The starting design was a 90-residue minibinder set against a bacterial TOBE domain protein. Its second helix lay across the target's strands and neighboring loops, with the third helix adding contacts alongside. All structures here were computed, and every verdict on binding is a prediction from a modeled interface, not a measurement.

Target sequence: MISGSVTRQGIYADKKDICELYIDKDCSHYLPHEHGKKKIININIGTKTYEAGVHETKEGVVWISSVLYERNQKKVKARLVDALAAIGLRKGDPVKIKLNNDGIFSVVR

Starting binder: QKLSKKERRIKLFFFLKRKMKNELGKELEELRKFKGQKPNQKQIQIELDIQEKAEDIYNKDSDFLVNQGYSDSEIRSVKQSVMNYFLSNQ

Binder Leu48 nestled among target Tyr12, Val67, Lys77, Ala78 and Arg79. Farther along the helix, binder Asp49, Glu52 and Asp63 formed salt bridges with target lysines. Each step was compared with the reference, the best design up to that point.

The first step combined Gln51Ile and Glu55Asp in the second helix, and ranked higher. Gln51 had touched only target Ile18, whereas isoleucine also reached Tyr12 and Val67, plausibly a better match for this nonpolar patch. Asp55 kept the hydrogen bond to target Ser65, lost the one to His55 and gained contact with Trp63. Neither swap could be credited alone, and both entered the reference.

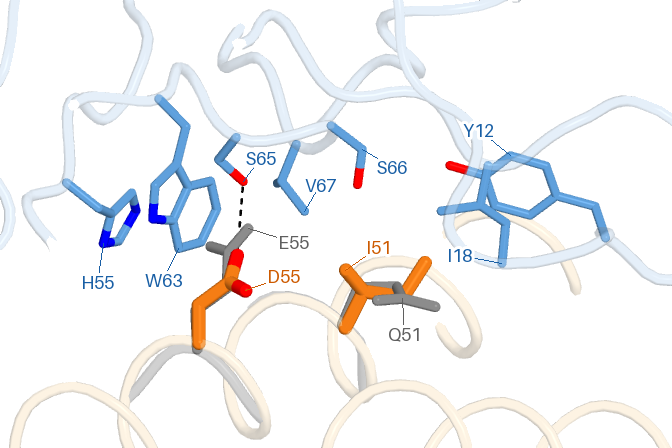
Gln51Ile and Glu55Asp near target Tyr12, Ile18, His55 and Val67, with old side chains gray, new ones orange and target residues blue. The close-ups each come from a single predicted structure, whose polar contacts are dashed; the description keeps to bonds found in a majority of the models.

Ile51Tyr ranked far lower. Tyrosine retained target Ile18 but lost Tyr12 and Val67, suggesting that a long, flat ring could not fill the patch as the compact, branched isoleucine had.

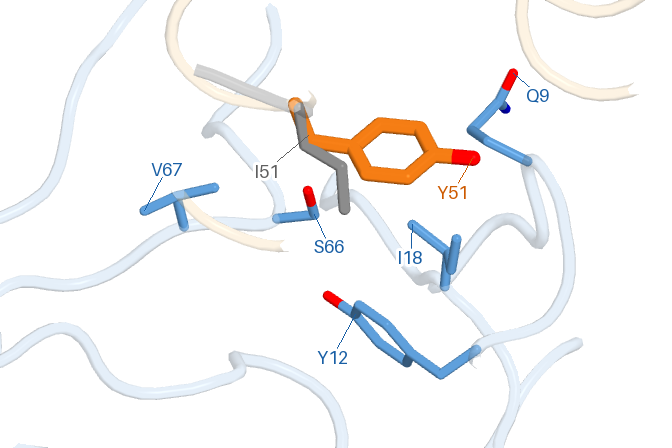
Ile51Tyr beside target Tyr12, Ile18 and Val67.

Together, Glu47Thr and Ile51Val ranked far lower. Threonine still leaned on target Tyr12 but lacked glutamate's hydrogen bond to the Ala13 backbone. Valine, one carbon short of isoleucine, no longer reached Tyr12. Either shortening could have been costly.

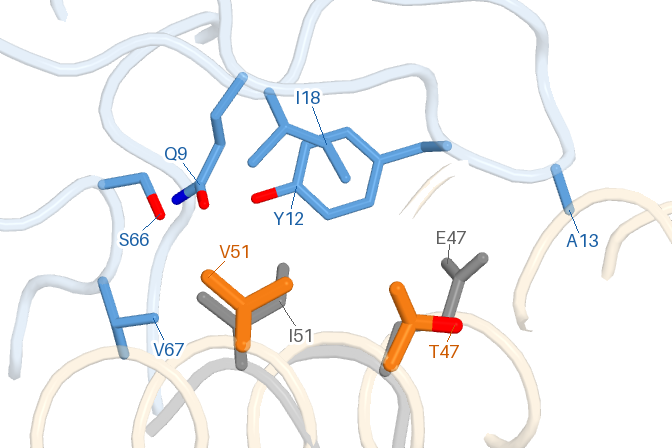
Glu47Thr and Ile51Val with target Tyr12, Ala13, Ile18 and Val67.

With Leu48Phe, the design ranked far lower. Phenylalanine kept most of leucine's partners but lost target Tyr12, while binder Ile44 and Gln45 lost their hold on target Arg79 and Lys77. The ring was probably too bulky for the site and displaced this end of the helix.

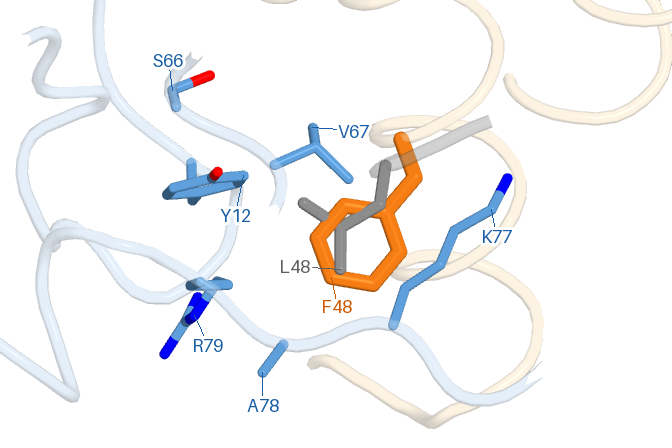
Leu48Phe among target Tyr12, Val67, Lys77, Ala78 and Arg79.

Gln45Glu ranked lower. Glutamine had rested against target Lys77 and hydrogen-bonded to its backbone, but glutamate made no lasting contact, despite the nearby positive charge. A carboxylate cannot donate a hydrogen bond as an amide can, which may have contributed.

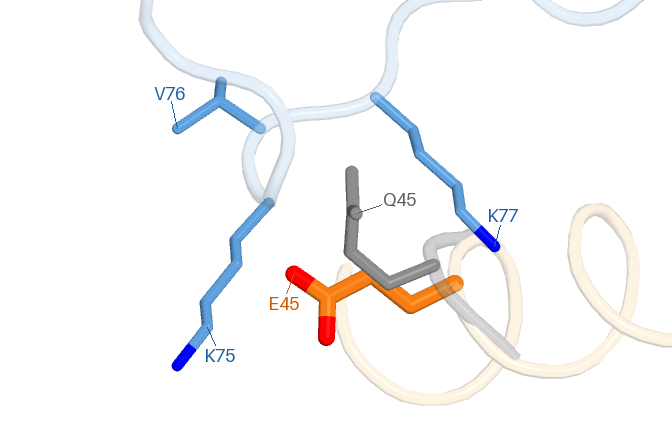
Gln45Glu beside target Lys75, Val76 and Lys77.

The pairing of Ile51Gly with Glu52Ile ranked far lower. Glycine left the nonpolar patch uncovered, and it also tends to destabilize helices. Ile52 lay against target Val67, Tyr69 and Lys77, but gave up glutamate's salt bridges to Lys38 and Lys77 and its hydrogen bond to Tyr69.

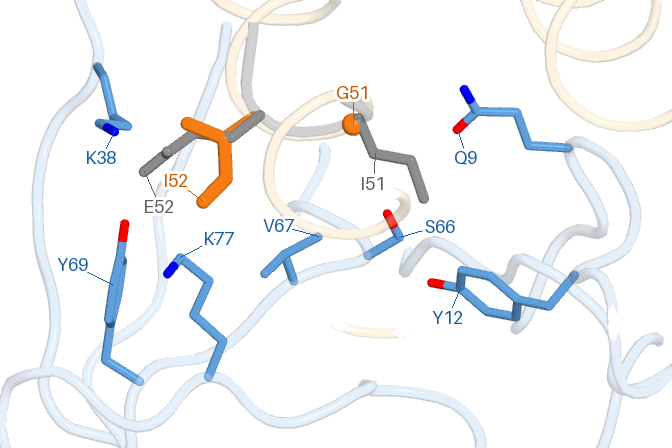
Ile51Gly and Glu52Ile with target Tyr12, Lys38, Val67, Tyr69 and Lys77.

Next came Ile51Met with Leu87Arg, which ranked lower. Methionine, though hydrophobic, held only target Ile18, again suggesting that shape mattered. In the third helix, Arg87 replaced a glancing contact with Ile18 by a hydrogen bond to the target's Ile11 backbone, evidently too little to compensate.

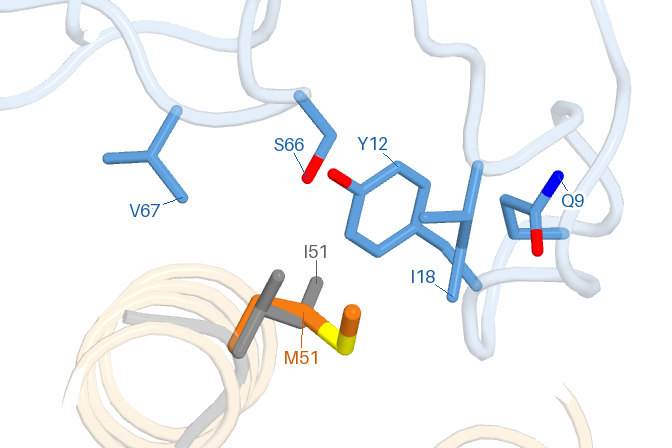
Ile51Met near target Tyr12, Ile18 and Val67.

A design carrying Glu52Pro and Leu87Met ranked lower. Proline touched target Val67 but forfeited the polar network of Glu52, and it lacks the backbone hydrogen that a helix needs. Met87, like leucine before it, only grazed the target.

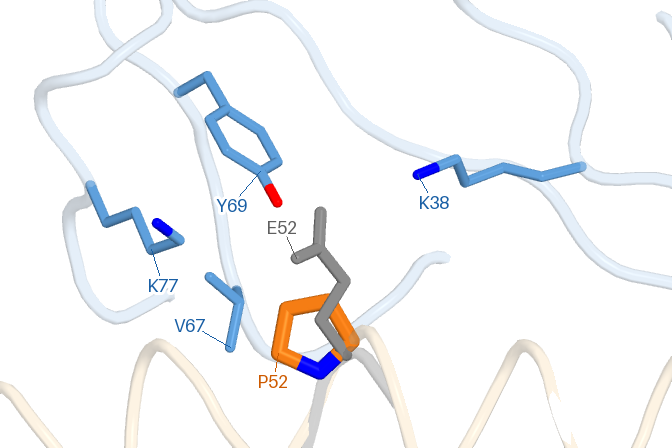
Glu52Pro with target Lys38, Val67, Tyr69 and Lys77.

Asp56Ile ranked lower. Aspartate had only skirted target Lys38, and isoleucine only skirted His55, so direct contacts explained little. Removing a negative charge near a lysine may have mattered, as may the lost hydrogen bonds from binder Asn59 and Ser62 to target His55 and His35.

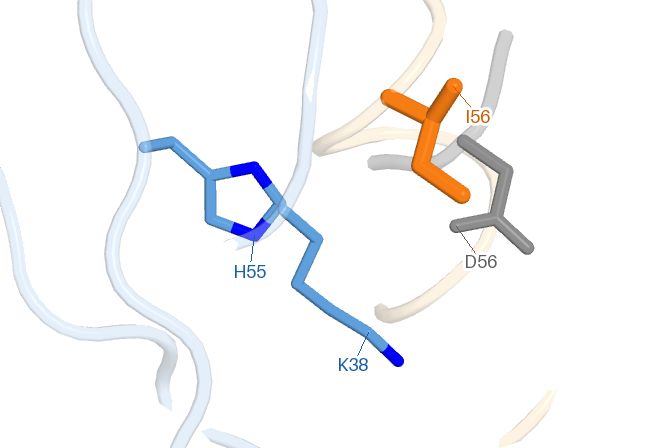
Asp56Ile near target Lys38 and His55.

When Glu47Val was joined with Asp56Phe, the design ranked far lower. Valine kept target Tyr12 but lost the Ala13 backbone bond, and phenylalanine merely brushed Gly36 and His55. The binder shifted on the target, and its Asp63 lost the salt bridge to target Lys58.

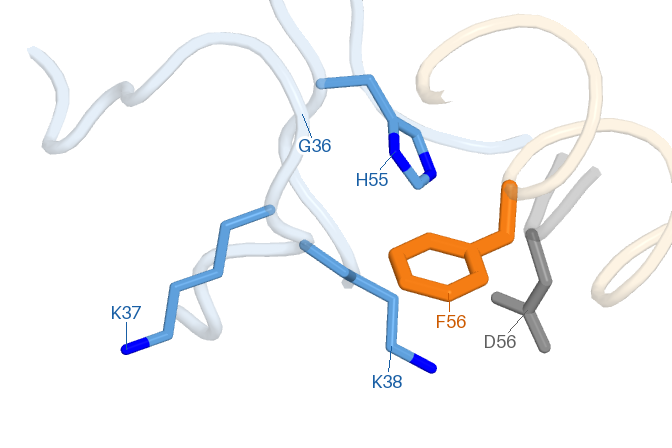
Asp56Phe near target Gly36, Lys38 and His55.

Gln45Trp with Gln80Ser ranked about level, leaving the reference in place. Tryptophan traded glutamine's backbone bond for faint contact with target Lys75, Val76 and Lys77. In the third helix, Ser80 hydrogen-bonded to the side chain and backbone of target Gln9, which glutamine had simply rested on. A loss and a gain may have canceled.

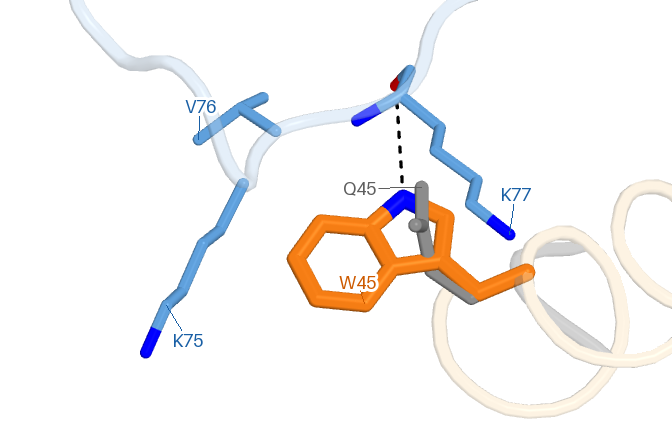
Gln45Trp beside target Lys75, Val76 and Lys77.

Ile51Tyr returned with Asn84Phe and ranked far lower. Tyrosine again touched only target Ile18, and Phe84 abandoned asparagine's bond to the target's Gln9 backbone without finding another partner. Since tyrosine alone had done similar damage, the cost of Phe84 was unclear.

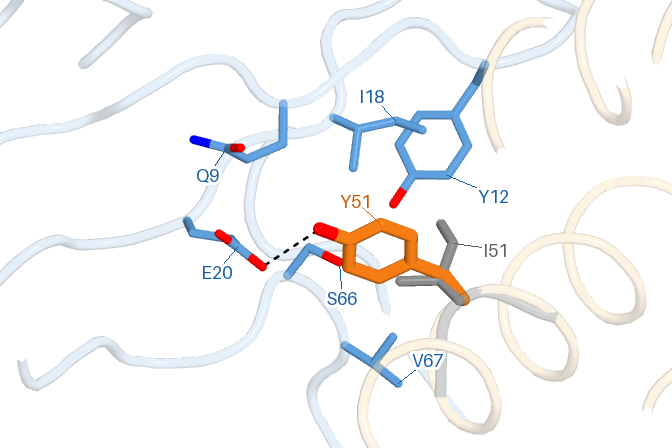
Ile51Tyr with target Tyr12, Ile18 and Val67.

The combination of Asn59Asp and Gln80Asn ranked higher. Asp59, in the second helix, kept the contact with target Gly36 and the hydrogen bond to His55, while placing a negative charge near the loop bearing Lys37 and Lys38. The shorter Asn80 added a hydrogen bond to target Gln9. Either could have helped, and both were carried forward.

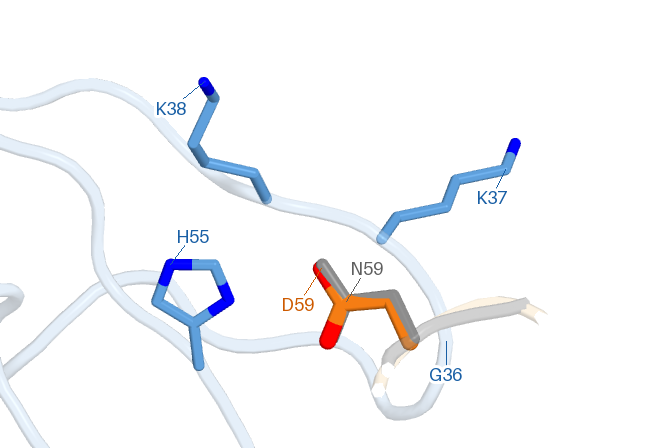
Asn59Asp near target Gly36, Lys37, Lys38 and His55.

Lys79His, in the third helix, ranked higher and became the reference. Lysine had scarcely reached target Gln9 and histidine made no persistent contact, so the position's own contacts did not explain the gain. Elsewhere, binder Asp59 acquired a hydrogen bond to the target's Lys38 backbone, and binder Glu52 settled against target Lys77.

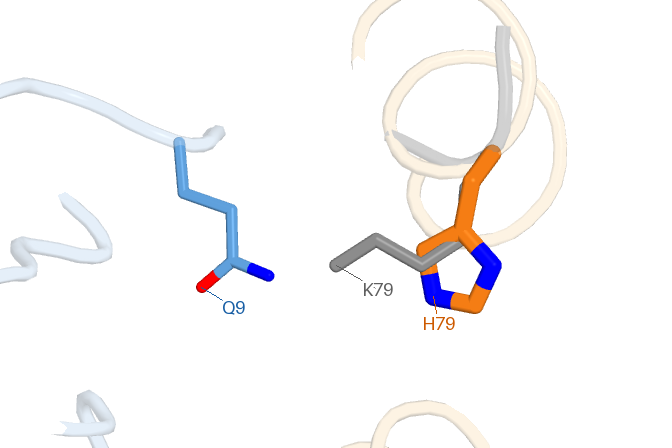
Lys79His near target Gln9.

Asp59Glu with Asp63Ile ranked lower. The longer Glu59 still bonded to target His55, but its backbone partner changed from Lys38 to Lys37. Ile63, at the far end of the second helix, lay against target His35 without aspartate's hydrogen bond to it or the salt bridge to Lys58.

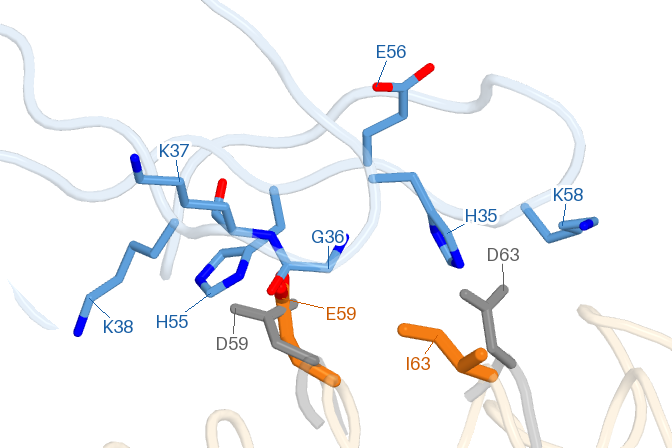
Asp59Glu and Asp63Ile with target His35, Lys37, Lys38, His55 and Lys58.

Paired with Glu52Asn, Asp59Glu also ranked lower. Neutral Asn52 hydrogen-bonded to target Lys38 and Tyr69 but could form neither salt bridge. Glu59 again left the Lys38 backbone, bonding to those of Gly36 and Lys37. Both designs with Glu59 lost the bond from binder Asp55 to target Ser65, hinting that the extra length disturbed the fit, though this swap was never tried alone.

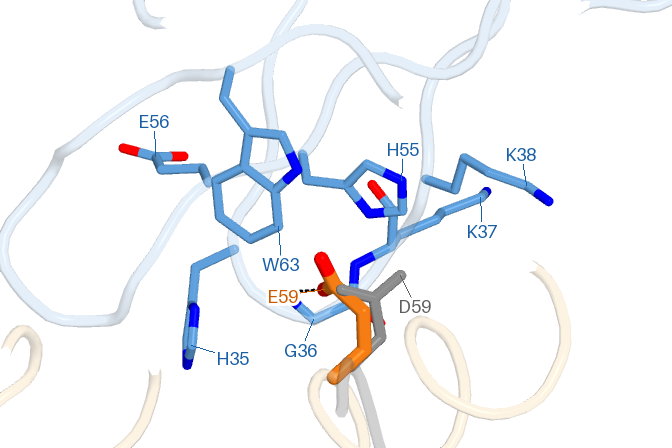
Asp59Glu with target Gly36, Lys37, Lys38 and His55.

The best design overall carried Gln51Ile, Glu55Asp, Asn59Asp, Lys79His and Gln80Asn. It ranked far higher than the start, with a confidently predicted interface.

Final binder: QKLSKKERRIKLFFFLKRKMKNELGKELEELRKFKGQKPNQKQIQIELDIIEKADDIYDKDSDFLVNQGYSDSEIRSVHNSVMNYFLSNQ

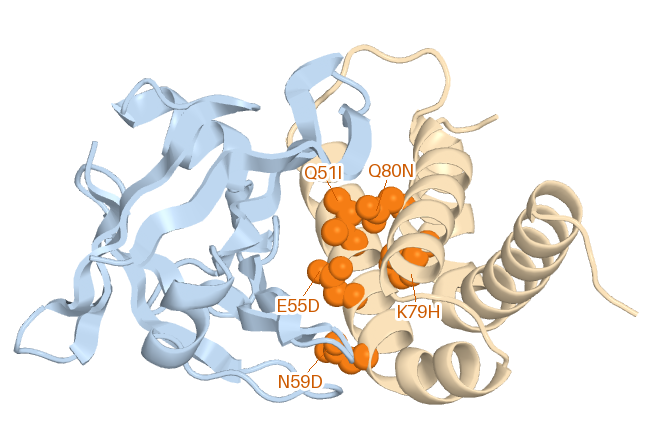
The final complex, with the target pale blue, the binder pale orange and the changed side chains as orange spheres.

For this target, the predictions favor a closely fitted aliphatic center, with binder Leu48 and Ile51 covering target Tyr12 and Val67. Aromatic rings fared badly at both positions, and designs with valine, methionine or glycine at 51 also ranked lower. Beside this center, they favor binder Gln45 over glutamate at target Lys77, and binder Glu47 for reaching the target's Ala13 backbone.

Along the rest of the second helix, the predictions favor acidic side chains facing the target's lysines and histidines: binder Glu52 between Lys38 and Lys77, Asp56 near Lys38, Asp59 at His55, and Asp63 at His35 and Lys58. In the third helix, they favor small hydrogen-bonding residues such as Asn80 and Asn84 at target Gln9, and histidine over lysine at binder position 79. Many of these preferences rest on paired swaps and remain tentative. The main things the predictions advise against are added bulk at the center and nonpolar replacements for the acids around it.